The target, a bacterial cytoplasmic protein or one domain of it: MKQKLLFLVFTDDACRQNHAFMYALECHALGHKVRLILEGPATACLNRLAEGGNFSQLFKRAKDSGLLEGACKTASGGCSTNEKDRDVAKIAGKEGLRLISDLDGHAGIGRFVESGYQIMIF

The starting binder, a nanobody (VHH): QVQLQESGGGLVQPGGSLRLSCAASGFISSIYVMRWYRQAPGEEREFVAFIRLADGSTNYADSVKGRFTISRDNGKNTLYLQMNSLKPEDTAVYFCVADRILEPLSWGQGTQVTVSS

The site is largely helical. It takes in the target's Glu26, His28, Ala29 and Leu30, a second helical stretch with Lys60, Arg61, Lys63, Asp64 and Ser65, and the loop residues Gly31, His32 and Gly66. The nanobody meets it with all three CDR loops and with framework residues Tyr37 and Phe47. Numbering is sequential along each chain and follows no antibody scheme.

Every structure here is computed, and every verdict on binding is read from those models, with nothing measured. Each candidate is built on the running best, initially the starting nanobody, and compared with it.

Problem: What happens when V33Y in CDR1 joins R52I and A54S in CDR2?

Solution: The candidate comes out behind in the prediction. The new Tyr33 hydrogen-bonds to target His28 and the backbone of target Leu25, and Ser54 to the backbone of target Ala29. But isoleucine cannot reproduce the binder's Arg52 hydrogen bonds to the backbone of target His28 and His32. That loss may outweigh the gains, though no mutation is tested alone.

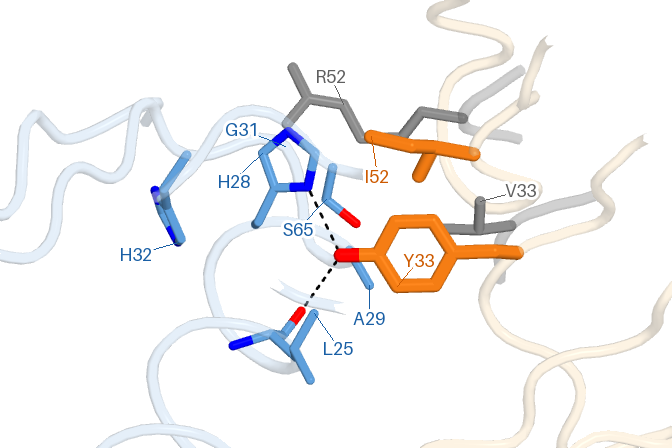
R52I and V33Y near target Leu25, His28 and His32, with old side chains gray, new ones orange and target residues blue. The close-ups each come from a single predicted structure, whose polar contacts are dashed; the text follows the consensus of the predictions, so the two can differ.

Problem: How does Y32D fare in CDR1?

Solution: It is predicted to bind far more weakly. The binder's Tyr32 rests against target Ala29, and with aspartate no reliable binding arrangement emerges. A short, charged side chain is probably a poor cover for alanine's methyl group.

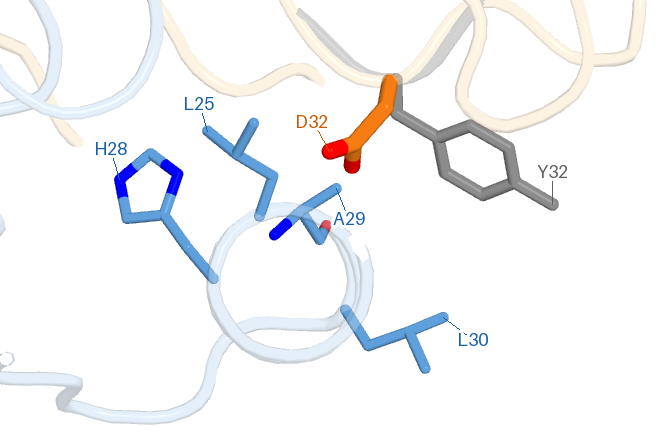
Y32D laid onto the earlier pose, near target His28 and Ala29.

Problem: What does P104I do in CDR3?

Solution: The prediction puts it far behind. The binder's Pro104 only grazes target Arg61, yet the mutant cannot be placed with confidence. Contacts do not explain this; proline's restricted backbone may help shape the loop.

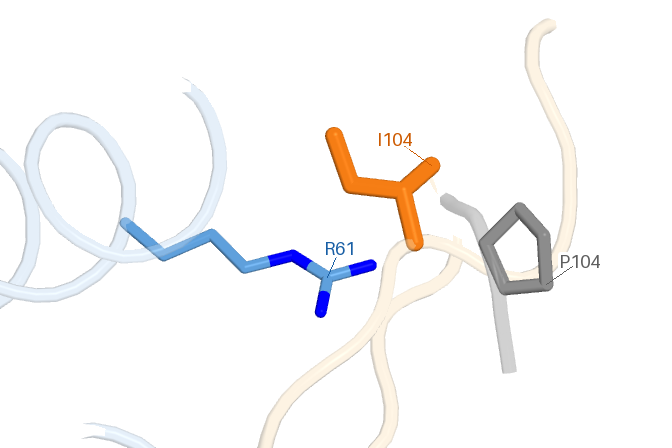
P104I laid onto the earlier pose, beside target Arg61.

Problem: And D99G, in the same loop?

Solution: Far weaker binding is predicted. The binder's Asp99 has only marginal contact with target Arg61, but without it the docking becomes uncertain. Its negative charge may matter near that arginine, or glycine may loosen the loop.

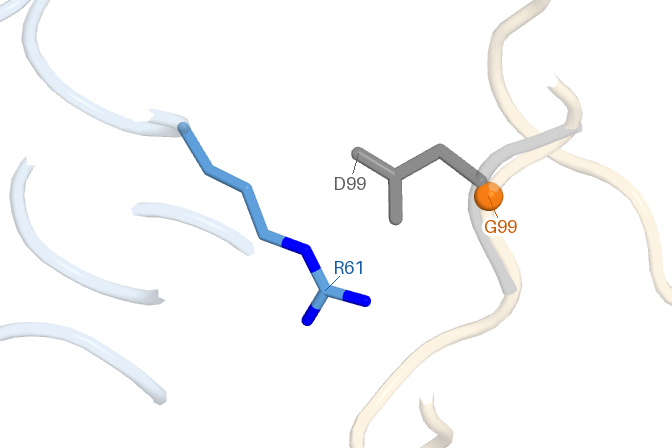
D99G laid onto the earlier pose, beside target Arg61.

Problem: What follows from V33M and R35K in CDR1, with P104W in CDR3?

Solution: This candidate comes out far behind in the prediction. The binder's Arg35 hydrogen-bonds to target Ser65 in the running best, whereas the mutant finds no convincing fit. Losing Pro104 again may be enough, but the three effects cannot be separated.

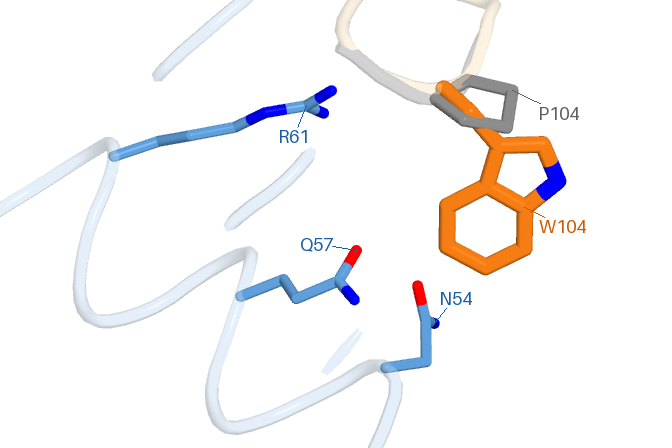
P104W laid onto the earlier pose, near target Gln57 and Arg61.

Problem: How about V33S, A54I and L102Y, one in each CDR?

Solution: The candidate is predicted to bind more tightly and becomes the running best, with all three mutations carried forward. Where the binder's Leu102 merely brushed target Met22, tyrosine lies against it and hydrogen-bonds to its backbone. Ile54 settles against target Gly31, where the absence of a side chain leaves room for a larger neighbour. Ser33 makes no lasting contact, but the adjacent Tyr32 gains hydrogen bonds to target His28 and Ser65. Better coverage plausibly helps, though the credit belongs to the set.

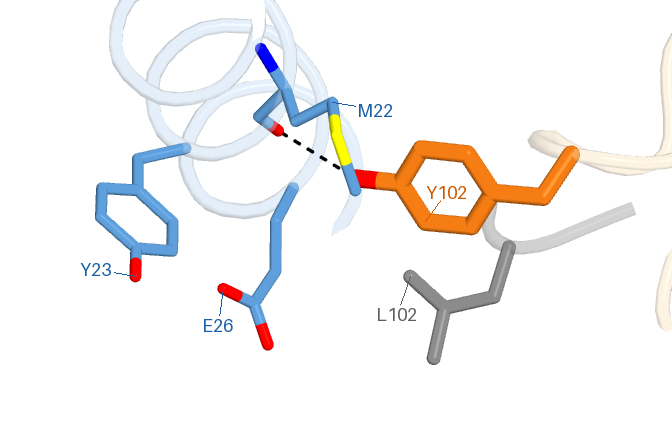
L102Y near target Met22, Tyr23 and Glu26.

Problem: What if R35Y, F50L and I101Y are made together, again one per CDR?

Solution: Predicted binding is far weaker, and no dependable complex appears. In the running best, the binder's Arg35 forms a salt bridge with target Asp64, Phe50 lies across target His28, Asp64 and Ser65, and Ile101 touches target Ala29. Tyrosine cannot keep the salt bridge, but any of these mutations could be responsible.

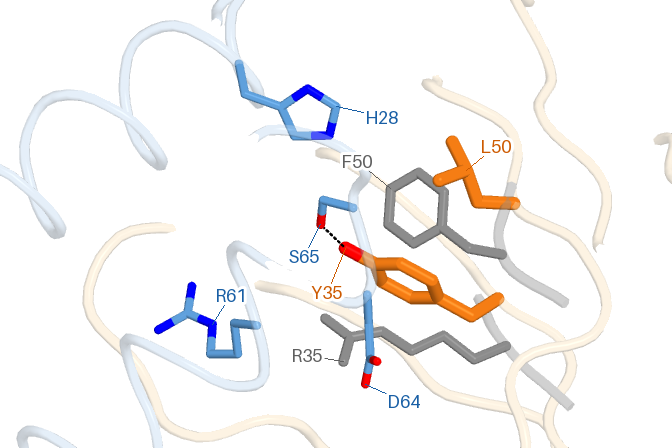
R35Y and F50L near target His28, Arg61, Asp64 and Ser65.

Problem: What is the effect of F50I alone, in CDR2?

Solution: It falls far behind in the prediction. The binder's Phe50 spans both helical stretches, from target His28 to Asp64 and Ser65, and the isoleucine version has no trustworthy placement. Both side chains are hydrophobic, so the ring's flat shape and reach probably matter.

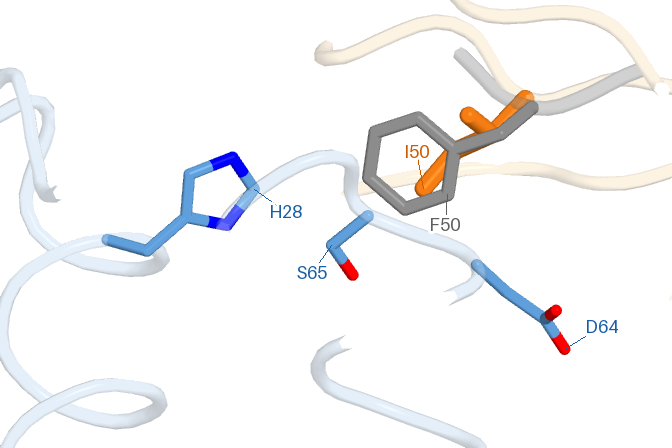
F50I near target His28, Asp64 and Ser65.

Problem: How does Y32F, the removal of a hydroxyl from CDR1, compare?

Solution: It is predicted to bind more weakly. Phenylalanine still covers target Ala29, but the hydrogen bonds to target His28 and Ser65 go, as does the binder's Tyr102 bond to the backbone of target Met22. With the larger setback from aspartate, this suggests that both ring and hydroxyl contribute.

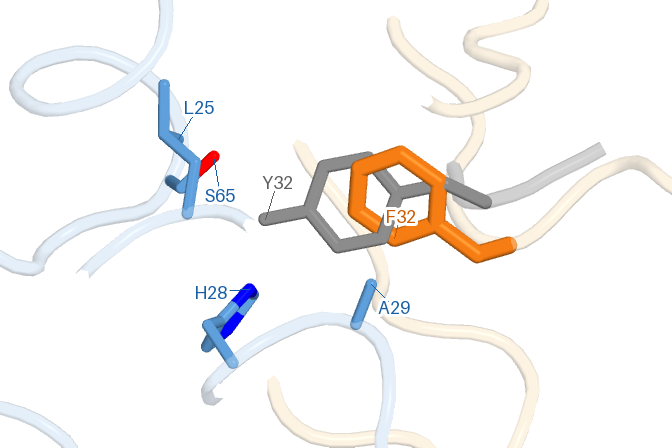
Y32F near target His28, Ala29 and Ser65.

Problem: What does L105E bring to CDR3?

Solution: It comes out ahead in the prediction and joins the running best. Leucine lay against target Arg61, while glutamate hardly reaches it. Elsewhere, the binder's Tyr102 gains a hydrogen bond to target Glu26, and Tyr32 gives up target His28 and Ser65, bonding to target Arg61 instead. No salt bridge from Glu105 is seen, so the benefit may come from longer-range attraction to the arginine or from this rearrangement.

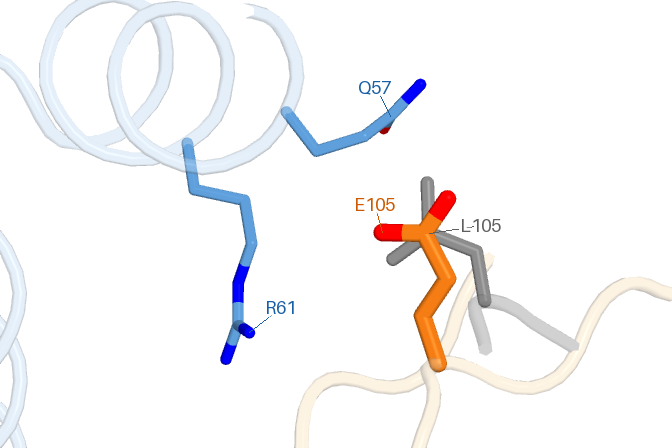
L105E near target Gln57 and Arg61.

Problem: Where do Y32P, F50G and D99H, spread across the CDRs, leave the design?

Solution: They leave it far behind in the prediction. The binder's Pro32 still touches target Ala29 but cannot hydrogen-bond to target Arg61, and neither Gly50 nor His99 holds a steady contact. The binder's Arg35 trades its salt bridge with target Asp64 for a hydrogen bond to target Ser65. All three positions have already proved sensitive alone, so the cost may be shared.

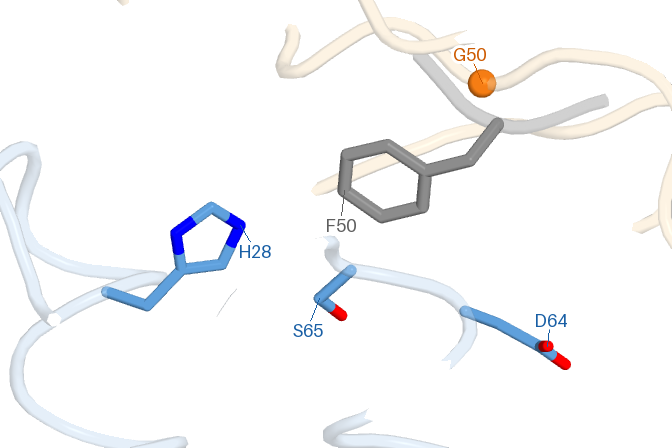
F50G near target His28, Asp64 and Ser65.

Problem: What happens with I54A, Y102L and E105L, which restore starting residues in CDR2 and CDR3?

Solution: The candidate is predicted to bind far more weakly. The binder's Leu105 regains contact with target Arg61, but Ala54 lets go of target Gly31 and Leu102 cannot hydrogen-bond to target Glu26. The binder's Arg35 and Tyr37 also sit less snugly against target Asp64. Ser33 remains, so it evidently cannot sustain the gains by itself.

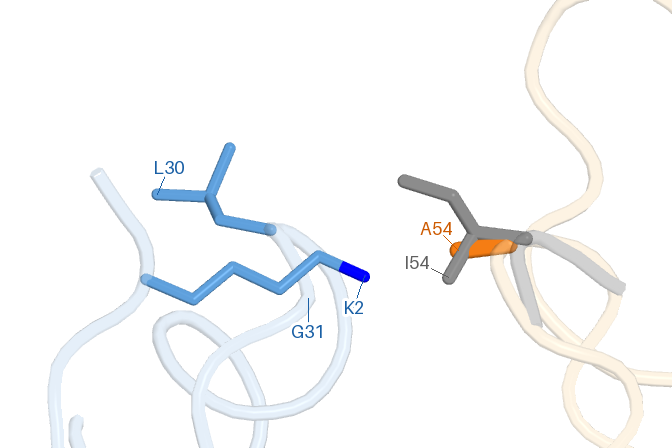
I54A near target Leu30 and Gly31.

Problem: How does CDR2 respond to F50R, R52I and N59D?

Solution: The prediction places this candidate far behind, with its docking unresolved. The mutations remove the binder's Phe50 ring, the Arg52 hydrogen bonds to target His28 and His32, and the Asn59 amide that bonds to the backbone of target Asp64. Aspartate could also be repelled by that acidic residue, though its share is unknown.

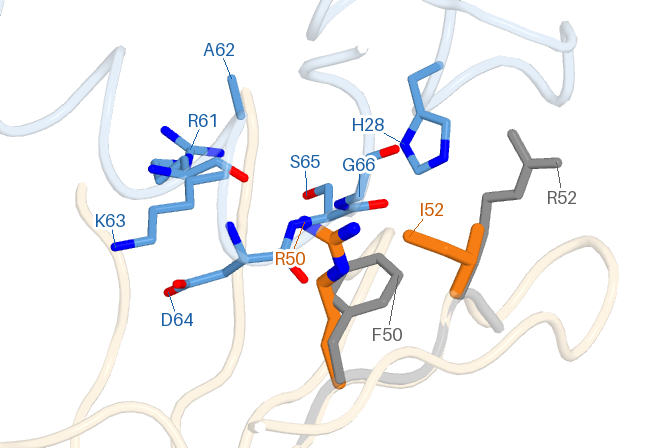
R52I and F50R laid onto the earlier pose, near target His28, Asp64 and Ser65.

Problem: And F50Y, R52L and N59I, at the same positions?

Solution: Binding is again predicted to be far weaker, with no credible complex. Tyrosine keeps a ring at binder position 50, but leucine and isoleucine side chains cannot hydrogen-bond to the target backbone as Arg52 and Asn59 do. Those losses may suffice, so F50Y itself cannot be judged.

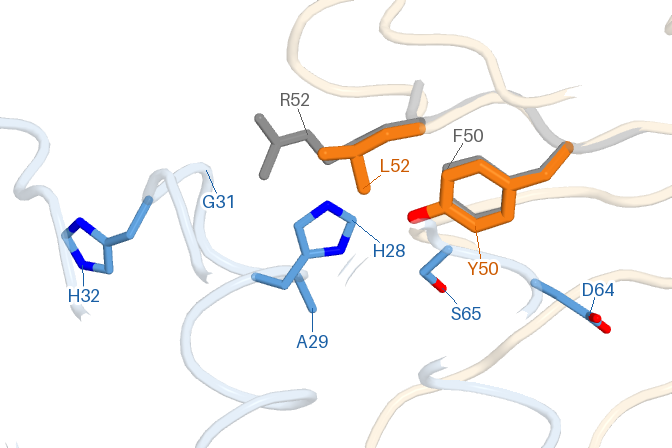
R52L and F50Y laid onto the earlier pose, near target His28, His32 and Asp64.

Problem: What does the charge reversal D99R do in CDR3?

Solution: It comes out far behind in the prediction. The new arginine makes more contact with target Arg61 than aspartate did, but brings like charges together, and the binder's Arg35 loses its salt bridge with target Asp64. Taken with D99G, this suggests that Asp99 helps balance a positively charged neighbourhood.

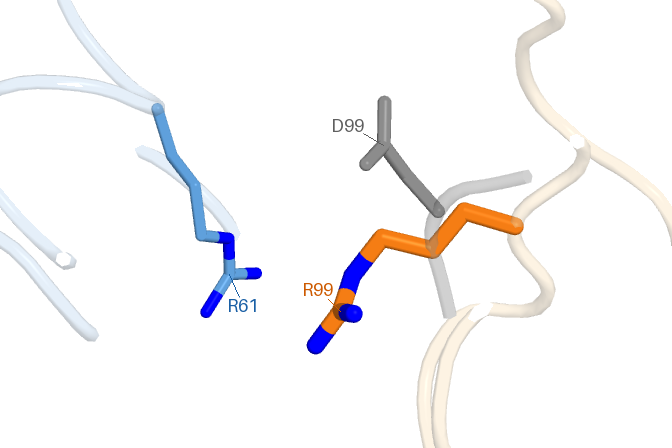
D99R beside target Arg61.

Problem: What comes of combining Y32D, R52I and Y102L across the three CDRs?

Solution: Far weaker binding is predicted, and the binder's placement is uncertain. The replaced side chains hydrogen-bond to the target in the running best: Tyr32 to target Arg61, Arg52 to target His28 and His32, and Tyr102 to target Glu26. Y32D was already costly alone, so this says little about the other two.

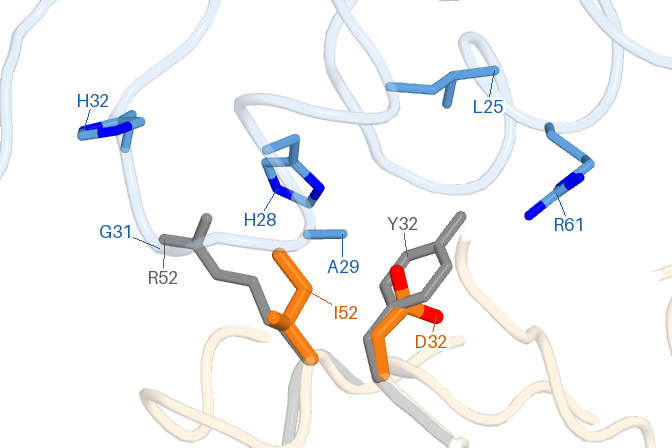
R52I and Y32D laid onto the earlier pose, near target His28, Ala29, His32 and Arg61.

Problem: How do F50L in CDR2 and D99E and Y102F in CDR3 fare together?

Solution: They land far behind in the prediction, without a settled binding arrangement. Each keeps its broad chemical character, yet the binder loses the ring over target His28 and the hydroxyl that bonds to target Glu26, while the acid near target Arg61 lengthens. Which matters most remains open.

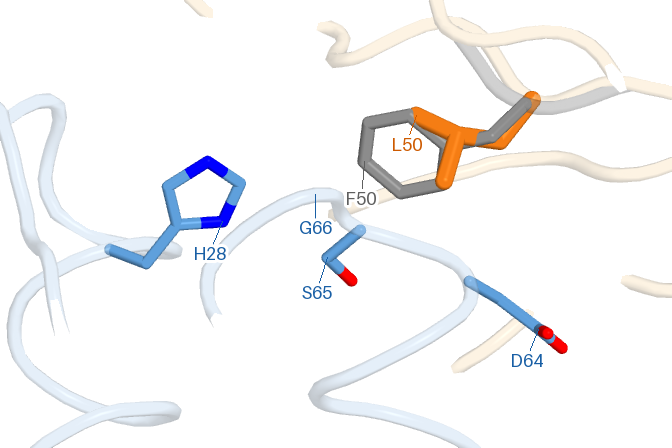
F50L laid onto the earlier pose, near target His28, Asp64 and Ser65.

Problem: What is the result of I101A in CDR3?

Solution: The mutant is predicted to bind far more weakly. The binder's Ile101 nestles against target Glu26 and Ala29, whereas alanine only skims Ala29. The smaller side chain probably leaves this helix face poorly covered.

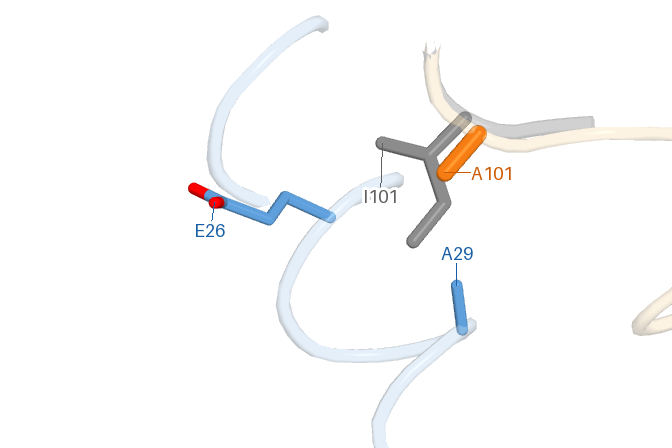
I101A near target Glu26 and Ala29.

The overall best carries V33S, A54I, L102Y and L105E. It comes out far ahead of the starting nanobody in the prediction, although its modelled interface is only moderately confident.

Its sequence: QVQLQESGGGLVQPGGSLRLSCAASGFISSIYSMRWYRQAPGEEREFVAFIRLIDGSTNYADSVKGRFTISRDNGKNTLYLQMNSLKPEDTAVYFCVADRIYEPESWGQGTQVTVSS

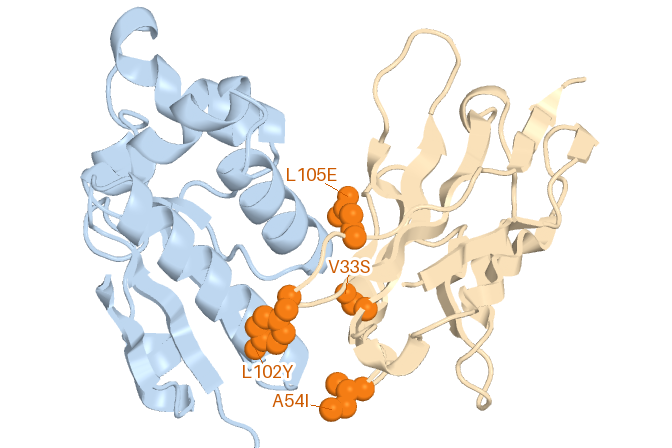
The final complex, with the target pale blue, the binder pale orange and side chains that differ from the start as orange spheres.

What does this target want from a binder? The predictions favor a flat aromatic ring at binder position 50 across target His28, Asp64 and Ser65, a sizeable hydrophobic side chain at 101 against target Glu26 and Ala29, and tyrosine at 32, covering target Ala29 with its hydroxyl available for bonding. Near target Arg61 they favor the binder's Asp99, Pro104 and Glu105, despite little direct contact.

Other preferences rest on modelled contacts and combined mutations. The binder's Arg35, Tyr37, Phe47 and Asn59 surround target Asp64, Arg52 hydrogen-bonds to the backbone of target His28 and His32, Ile54 covers target Gly31, and Tyr102 bonds to target Glu26. The predictions argue against shrinking the side chains at binder positions 50 and 101, stripping the ring or hydroxyl from 32, replacing Pro104, and removing or reversing the negative charge at 99.